Interviewer: A tyrosine on a loop of our target, a YdhG-like domain-containing protein from the Terrabacteria group, touches several residues of a 63-residue minibinder.

The target is: MEKYNSFEEYIKPQSQRGREMLIELRSLILEAAPNVIESMGYGSPAFDLIPNAKLNDKIMLGGFKNHVSFYPHKDTIKVFKEELIPYKVLESTIQFSYKKDIPKDLVKRMVIHRFNKVNQK

The starting binder is: QKDPKEKKEFVDFIAKSLEKGTMSGSIALLYAHNMGKKYLTKKELKKFLKILKELAEKEALNN

Predicted structure:
Amino acid sequence: MEKYNSFEEYIKPQSQRGREMLIELRSLILEAAPNVIESMGYGSPAFDLIPNAKLNDKIMLGGFKNHVSFYPHKDTIKVFKEELIPYKVLESTIQFSYKKDIPKDLVKRMVIHRFNKVNQK
Amino acid sequence: QKDPKEKKEFVDFIAKSLEKGTMSGSIALLYAHNMGKKYLTKKELKKFLKILKELAEKEALNN
């Protein structure tokens, strides 16, 4: 049972900077992979790479106190590891500090990579 | 206040998902961050989030 039912509900309680960055990331994901289906997963905005996606086939976003988190999947993170050196990276997430700009081209290339990987293109 | 059965189910779901590898530490942290207040007191949630954060950071060091 989800606490939030939409992207708009999710970002409402976020800080102003958090909302800005989540909106920008959403736009980048939709630009890079226009065929994804927006959904919610684990209380967060999700982007289904296939119909009825399970967690492994979702890209997700999360708002935290001092950063937003981008979840393109561990396989995509491994491929882009060297370009991700400037960012704090955990196993399946990249943290974008509120004090930095989102690396737009890198985000789009990661989304394209993950979408193609899941859809075998 | 908080239902002990629902709390156990929430924590067990996360623990089982981590054990199976269907949820990484960073995803478990996201889920608990978003949903944990429904099932855990503020004190319990703070402790749980700390554990999950340490797990996620340890996983990042291992790969």
């Amino acid at each position: 049972m989800e606490k939030y039912n939409s992207f708009e509900e999710y970002i409402k309680p976020q800080s102003q900077r958090g909302r800005e960055m989540l909106i920008e990331l959403r736009s980048l994901i939709l630009e890079a992979a226009p065929n994804v289906i927006e959904s919610m997963g684990y209380g967060s905005p999700a982007f289904d790479l296939i119909p009825n996606a399970k967690l492994n086939d979702k890209i997700m976003l999360g708002g935290f106190k001092n950063h937003v988190s981008f979840y393109p999947h561990k396989d995509t993170i491994k491929v882009f590891k060297e370009e991700l050196i400037p960012y704090k990276v955990l196993e399946s997430t990249i943290q974008f500090s509120y004090k930095k700009d989102i690396p737009k081209d890198l985000v789009k290339r990661m989304v394209i990579h993950r979408f193609n990987k899941v859809n075998q293109k | 206040q908080k239902d002990p059965k629902e709390k156990k189910e929430f924590v067990d779901f996360i623990a089982k998902s981590l054990e199976k590898g269907t949820m990484s530490g960073s995803i478990a942290l996201l889920y608990a961050h978003n949903m944990g207040k429904k099932y855990l007191t503020k004190k319990e949630l703070k402790k749980f989030l700390k554990i999950l954060k340490e797990l996620a950071e340890k996983e990042a060091l291992n790969n």

What should we know first?

Designer: That tyrosine is the target's Tyr42, and the binder meets the site mainly through its second helix. Every structure here, and every gain, loss or tie, is a computed estimate rather than a measurement.

Interviewer: Is it correct that N34K is predicted to outperform the starting binder?

Designer: No, it underperforms badly. Asn34, on helix 2, hydrogen-bonds to the target's Ser44 and the backbone of Tyr42 and Gly43. With lysine, no reliable pose emerges. A long, charged side chain probably cannot reproduce those short-range bonds.

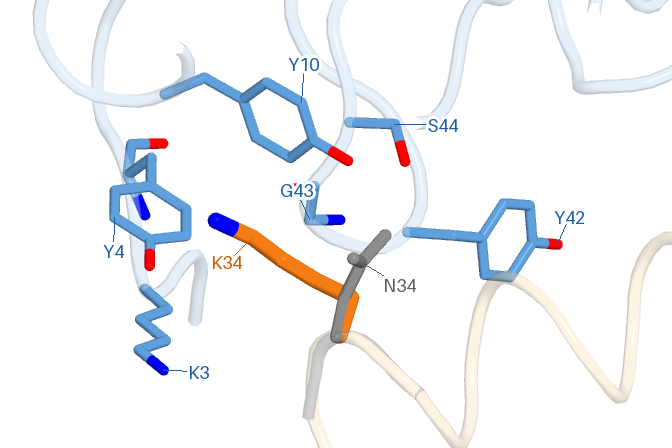
N34K laid onto the earlier pose, with the old side chain gray, the new orange, and target residues including Tyr42, Gly43 and Ser44 blue. These views use one predicted model apiece and draw its polar contacts as dashes; the text goes by what most predictions agree on, which may be fewer bonds.

Interviewer: Does L30A weaken or strengthen the predicted grip?

Designer: It weakens it greatly. Leu30, on helix 2, rests against the target's Ser44, Phe64 and Tyr71. Alanine presumably leaves that largely aromatic pocket underfilled, and the binder's placement becomes uncertain.

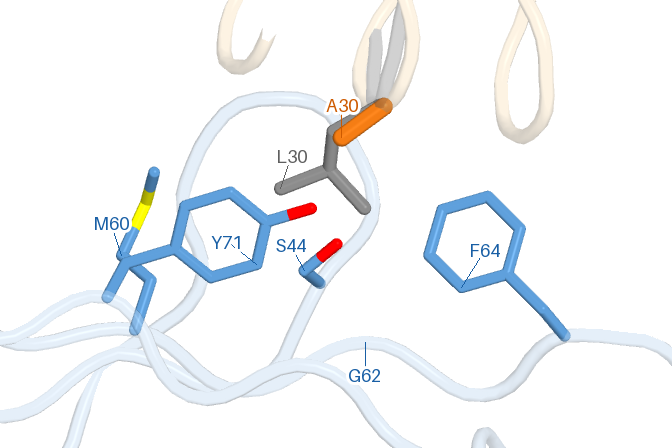
L30A laid onto the earlier pose, beside target Ser44, Phe64 and Tyr71.

Interviewer: How is modelled binding affected by M23Q with Y31W?

Designer: It isn't, really. The binder's loop residue 23 trades the target's Tyr42 for Leu55, while Trp31, on helix 2, keeps the Tyr42 contact and adds Leu55. The larger ring fits, but the pair brings no net gain.

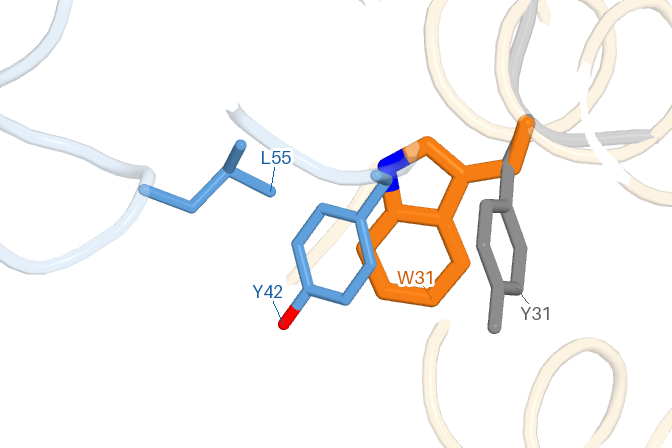
Y31W beside target Tyr42 and Leu55.

Interviewer: Does L30F tend to improve or spoil predicted binding?

Designer: It spoils it severely, leaving no dependable pose. A rigid ring may be too bulky for the space leucine fills beside the target's Phe64 and Tyr71.

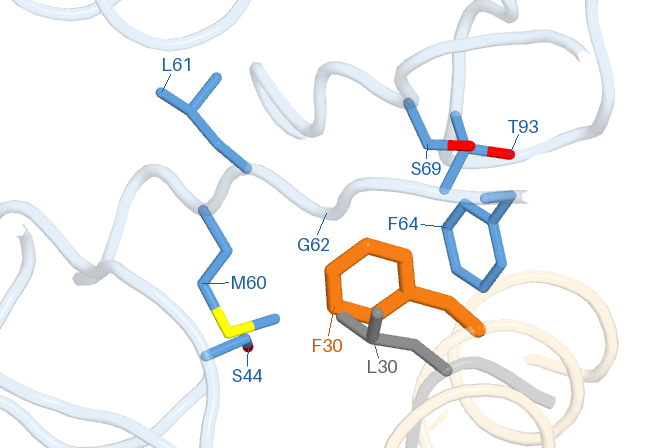
L30F among target Ser44, Met60 and Phe64.

Interviewer: Categorise L30M with A56N: is the pair expected to enhance affinity, reduce it or be neutral?

Designer: To reduce it, and the pose is uncertain. Methionine lacks leucine's branch, while Asn56 puts a polar group on helix 3 where alanine grazes the target's Leu90. Either could be responsible.

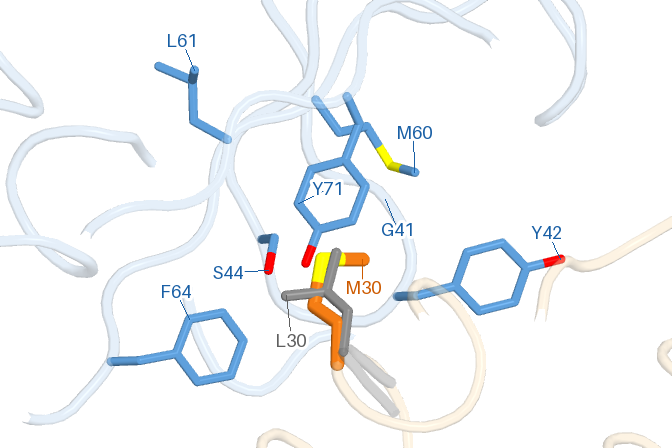
L30M among target Ser44, Phe64 and Tyr71.

Interviewer: Is the L30G variant predicted to bind less well than the starting design?

Designer: Yes, far less well, with no trustworthy pose. Glycine removes the side chain that meets the target's Phe64 and Tyr71, and it may loosen the helix too.

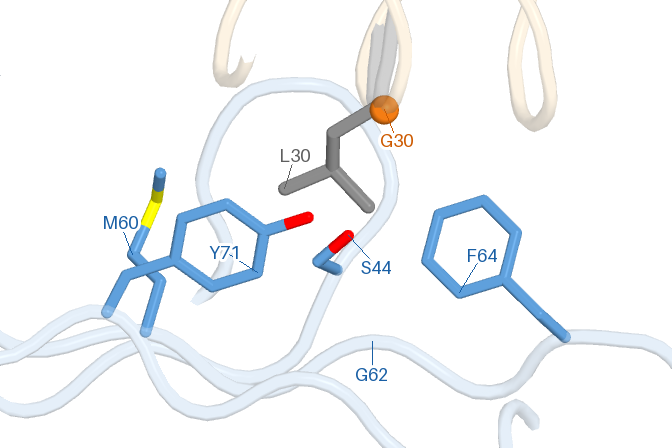
L30G laid onto the earlier pose, near target Phe64 and Tyr71.

Interviewer: Would it be correct to say N63K comes out ahead in the predictions?

Designer: No, it is on par. The binder's last residue only brushes the target's Glu91, as asparagine or lysine. Opposite charges probably offer little at a loose chain end.

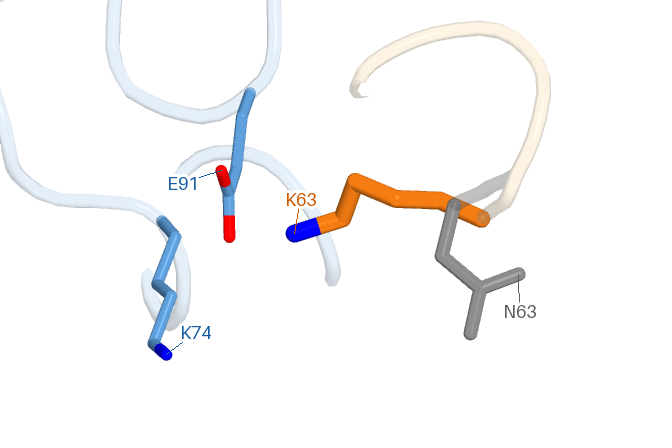
N63K near target Lys74 and Glu91.

Interviewer: Is the modelled grip weaker or stronger with L30I?

Designer: Much weaker, and the binder finds no convincing placement. Isoleucine matches leucine's size but branches nearer the backbone, which suggests the pocket reads shape as well as greasiness.

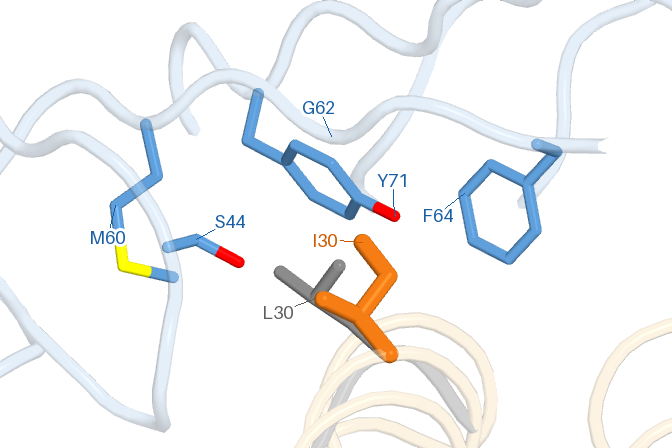
L30I laid onto the earlier pose, beside target Ser44, Phe64 and Tyr71.

Interviewer: How do G25A and I27F together affect predicted binding?

Designer: Negatively. On helix 2, Gly25 skims the target's Glu91 and Ile27 nestles against Leu55 and Tyr71. Both mutations add bulk, so crowding is plausible, but the pose is unreliable and neither can be singled out. The starting design remains the current lead.

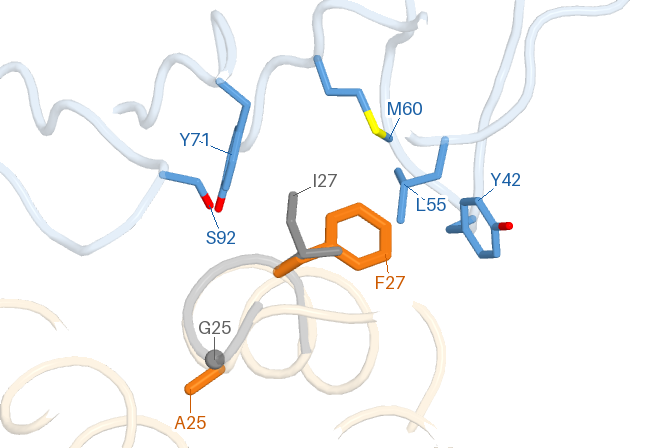
I27F and G25A, with target Leu55, Tyr71 and Ser92.

Interviewer: Does S24D improve or spoil binding in the model?

Designer: It improves it greatly, and becomes the current lead. Like serine, Asp24 hydrogen-bonds to the target's Ser92, and it adds contact with Glu91 despite their like charges. Sitting in the loop just before helix 2, aspartate may cap that helix or accept a stronger hydrogen bond.

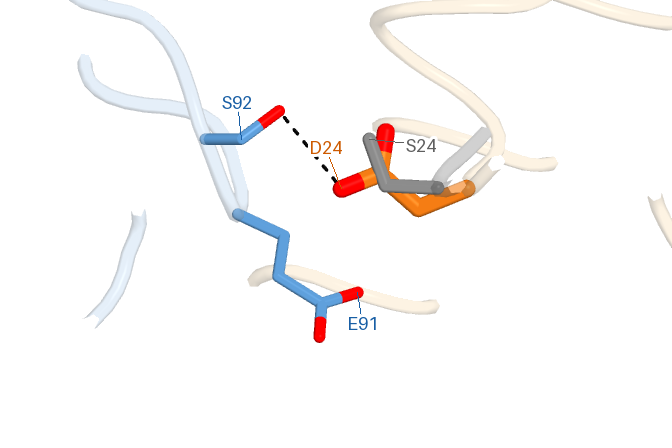
S24D beside target Glu91 and Ser92.

Interviewer: Which category of predicted affinity change fits L45K?

Designer: Affinity-enhancing, so it joins S24D in the current lead. Position 45, on helix 3, has no lasting target contact before or after. Elsewhere, the binder's Ser26 shifts its hydrogen bond to the backbone of the target's Ser92, and Ile27 trades Leu55 for Ser92. The effect looks indirect, and the contacts don't explain it.

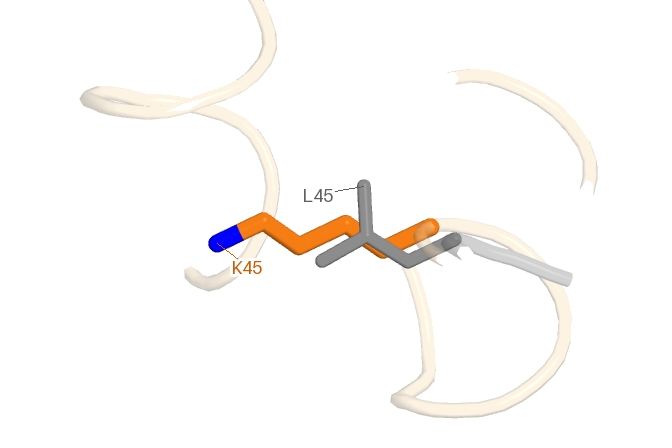
L45K, with no target residue close enough to draw.

Interviewer: Is T22V with N63E expected to bind less well than the current lead?

Designer: Yes, less well. The binder's loop residue 22 grazes the target's Leu55, and as valine also Tyr42. Glu63 brings negative charge near the target's Glu91. Repulsion is possible, but the two mutations aren't separated.

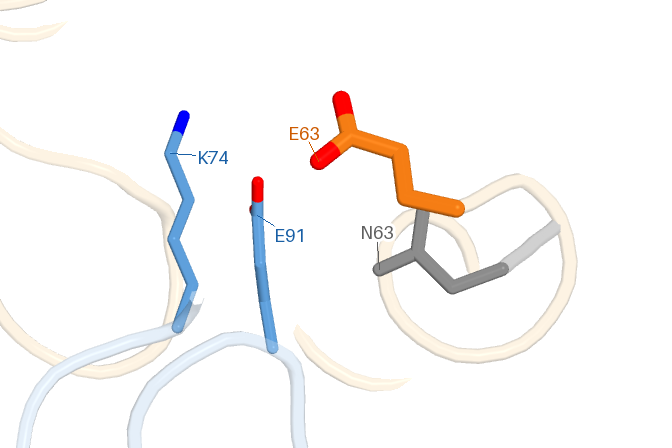
N63E near target Lys74 and Glu91.

Interviewer: Is it correct that E59L outperforms the current lead in the model?

Designer: No, it falls far behind. Glu59, on helix 3, lies near the target's Glu91. Leucine removes that like-charge pairing but makes only glancing contact, and the binder's Ile27 swaps Ser92 for Leu55. None of this accounts for so large a loss.

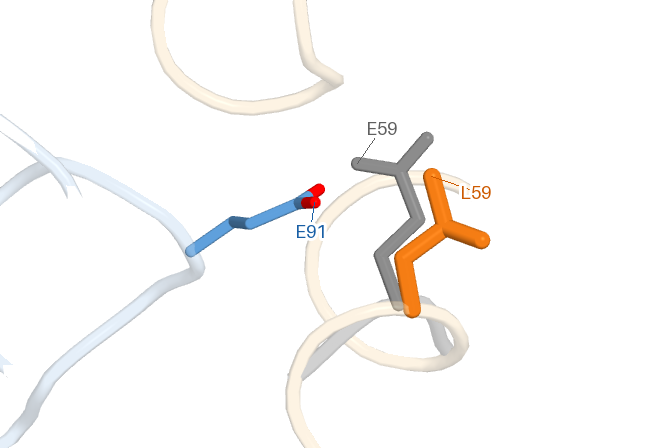
E59L beside target Glu91.

Interviewer: Do Y31R and A56L weaken or strengthen the computed grip?

Designer: They weaken it sharply, and no reliable pose remains. Arginine replaces a ring that lies against the target's Tyr42, while leucine adds bulk where Ala56 now rests on the target's Leu90. Lost aromatic packing or crowding could each contribute.

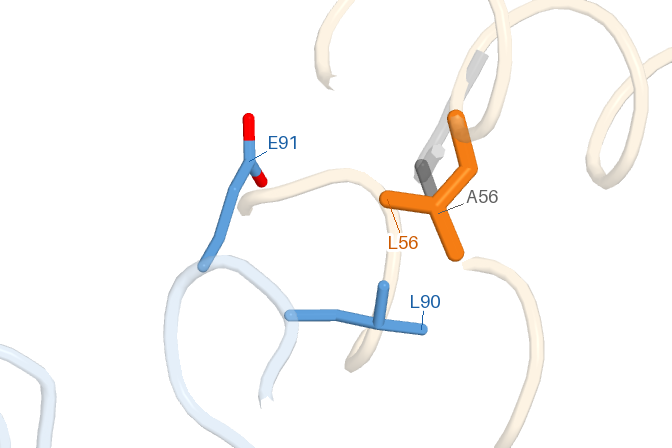
A56L beside target Leu90 and Glu91.

Interviewer: How is predicted binding affected by N34S with A56V?

Designer: Very negatively. Ser34 keeps a hydrogen bond to the target's Ser44 but loses those Asn34 makes in the current lead to Tyr10 and the Tyr42 backbone, probably by being too short. Val56 still touches the target's Leu90, but the binder's Ala60 no longer does, so either mutation may matter.

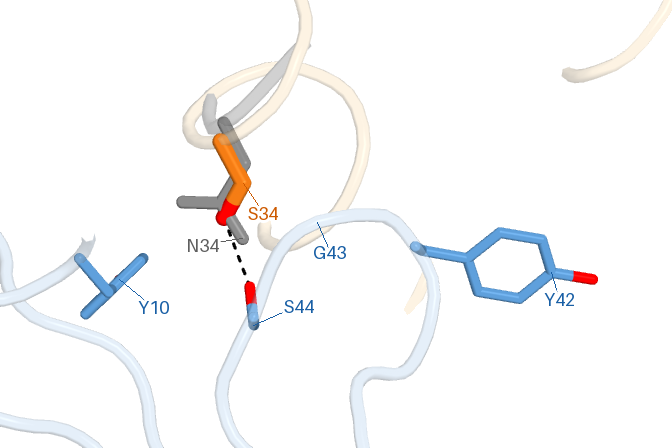
N34S among target Tyr10, Tyr42, Gly43 and Ser44.

Interviewer: Do F13W and K38F tend to improve or spoil modelled binding?

Designer: They improve it, and both enter the current lead. Trp13, on helix 1, keeps phenylalanine's contact with the target's Tyr42. On helix 2, Lys38 hardly reaches the target's Met1, whereas Phe38 leans on Lys3. The binder's Ile27 gains the target's Leu55 and Met60, and Tyr31 gains Ser44, though Asn34 loses its bond to the Tyr42 backbone. Broader packing may explain the gain, which belongs to the pair.

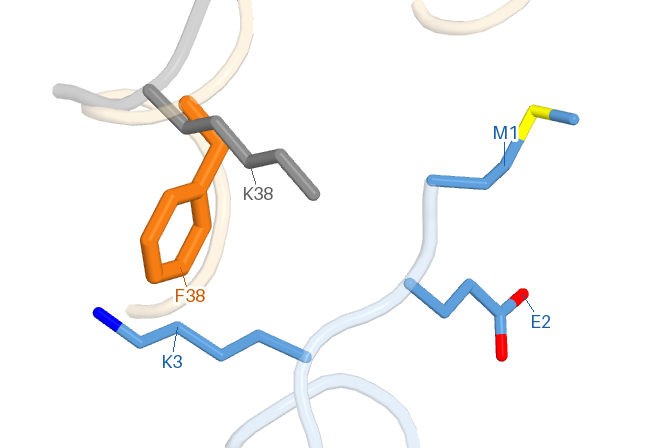
K38F beside target Met1, Glu2 and Lys3.

Interviewer: Categorise the expected effect of Y39R on affinity.

Designer: Strongly affinity-reducing, with an uncertain pose. Tyr39, on helix 2, only skims the target's Met1, so its interface contact explains little. Perhaps the ring supports the binder's own fold.

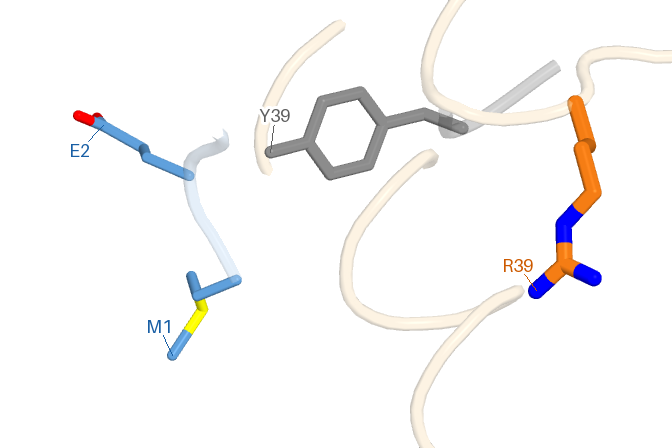
Y39R laid onto the earlier pose, near target Met1 and Glu2.

Interviewer: Is the H33F variant predicted to bind less well than the current lead?

Designer: Yes, far less well. On helix 2, both rings touch the target's Phe64, but only histidine can hydrogen-bond to the Gly63 backbone. The binder's Ser26 also loses the target's Tyr71 and Leu90, and Leu30 loses Met60, suggesting that bond helps seat the helix.

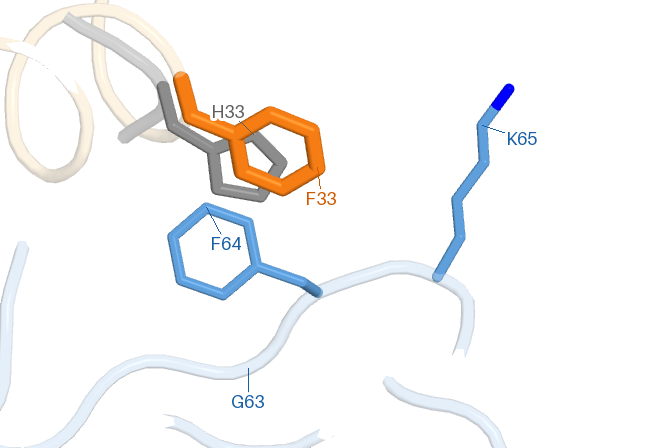
H33F beside target Gly63, Phe64 and Lys65.

Interviewer: Which design is best overall?

Designer: The one carrying F13W, S24D, K38F and L45K. It is predicted to bind far better than the start, with a confidently modelled interface.

Its sequence is: QKDPKEKKEFVDWIAKSLEKGTMDGSIALLYAHNMGKFYLTKKEKKKFLKILKELAEKEALNN

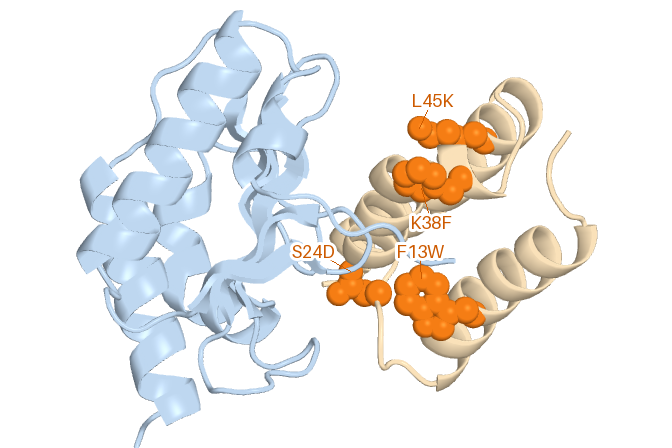
The final complex, with the target pale blue, the binder pale orange and side chains that differ from the start as orange spheres.

Interviewer: What does this target want from a binder?

Designer: The predictions favor a helix with closely fitted nonpolar side chains and well-placed hydrogen bonds. Leu30 suits the pocket formed by the target's Ser44, Met60, Phe64 and Tyr71, with Ile27 packing alongside. The binder's His33 bonds to the target's Gly63 backbone, Asn34 to Tyr10 and Ser44, and Asp24 and Ser26 to Ser92.

The best design also sets aromatic residues 13 and 31 against the target's Tyr42, Phe38 against Lys3, and Glu57 in a salt bridge with Lys88. Away from the interface, lysine is favored over leucine at binder position 45.

The predictions argue against resizing or reshaping Leu30, removing the hydrogen-bonding ability of His33, or putting lysine at 34. Enlarging Ala56 is suspect, though it only appears alongside other mutations. They also caution against replacing Tyr39 because it looks idle, or Glu59 because its charge looks unfavorable.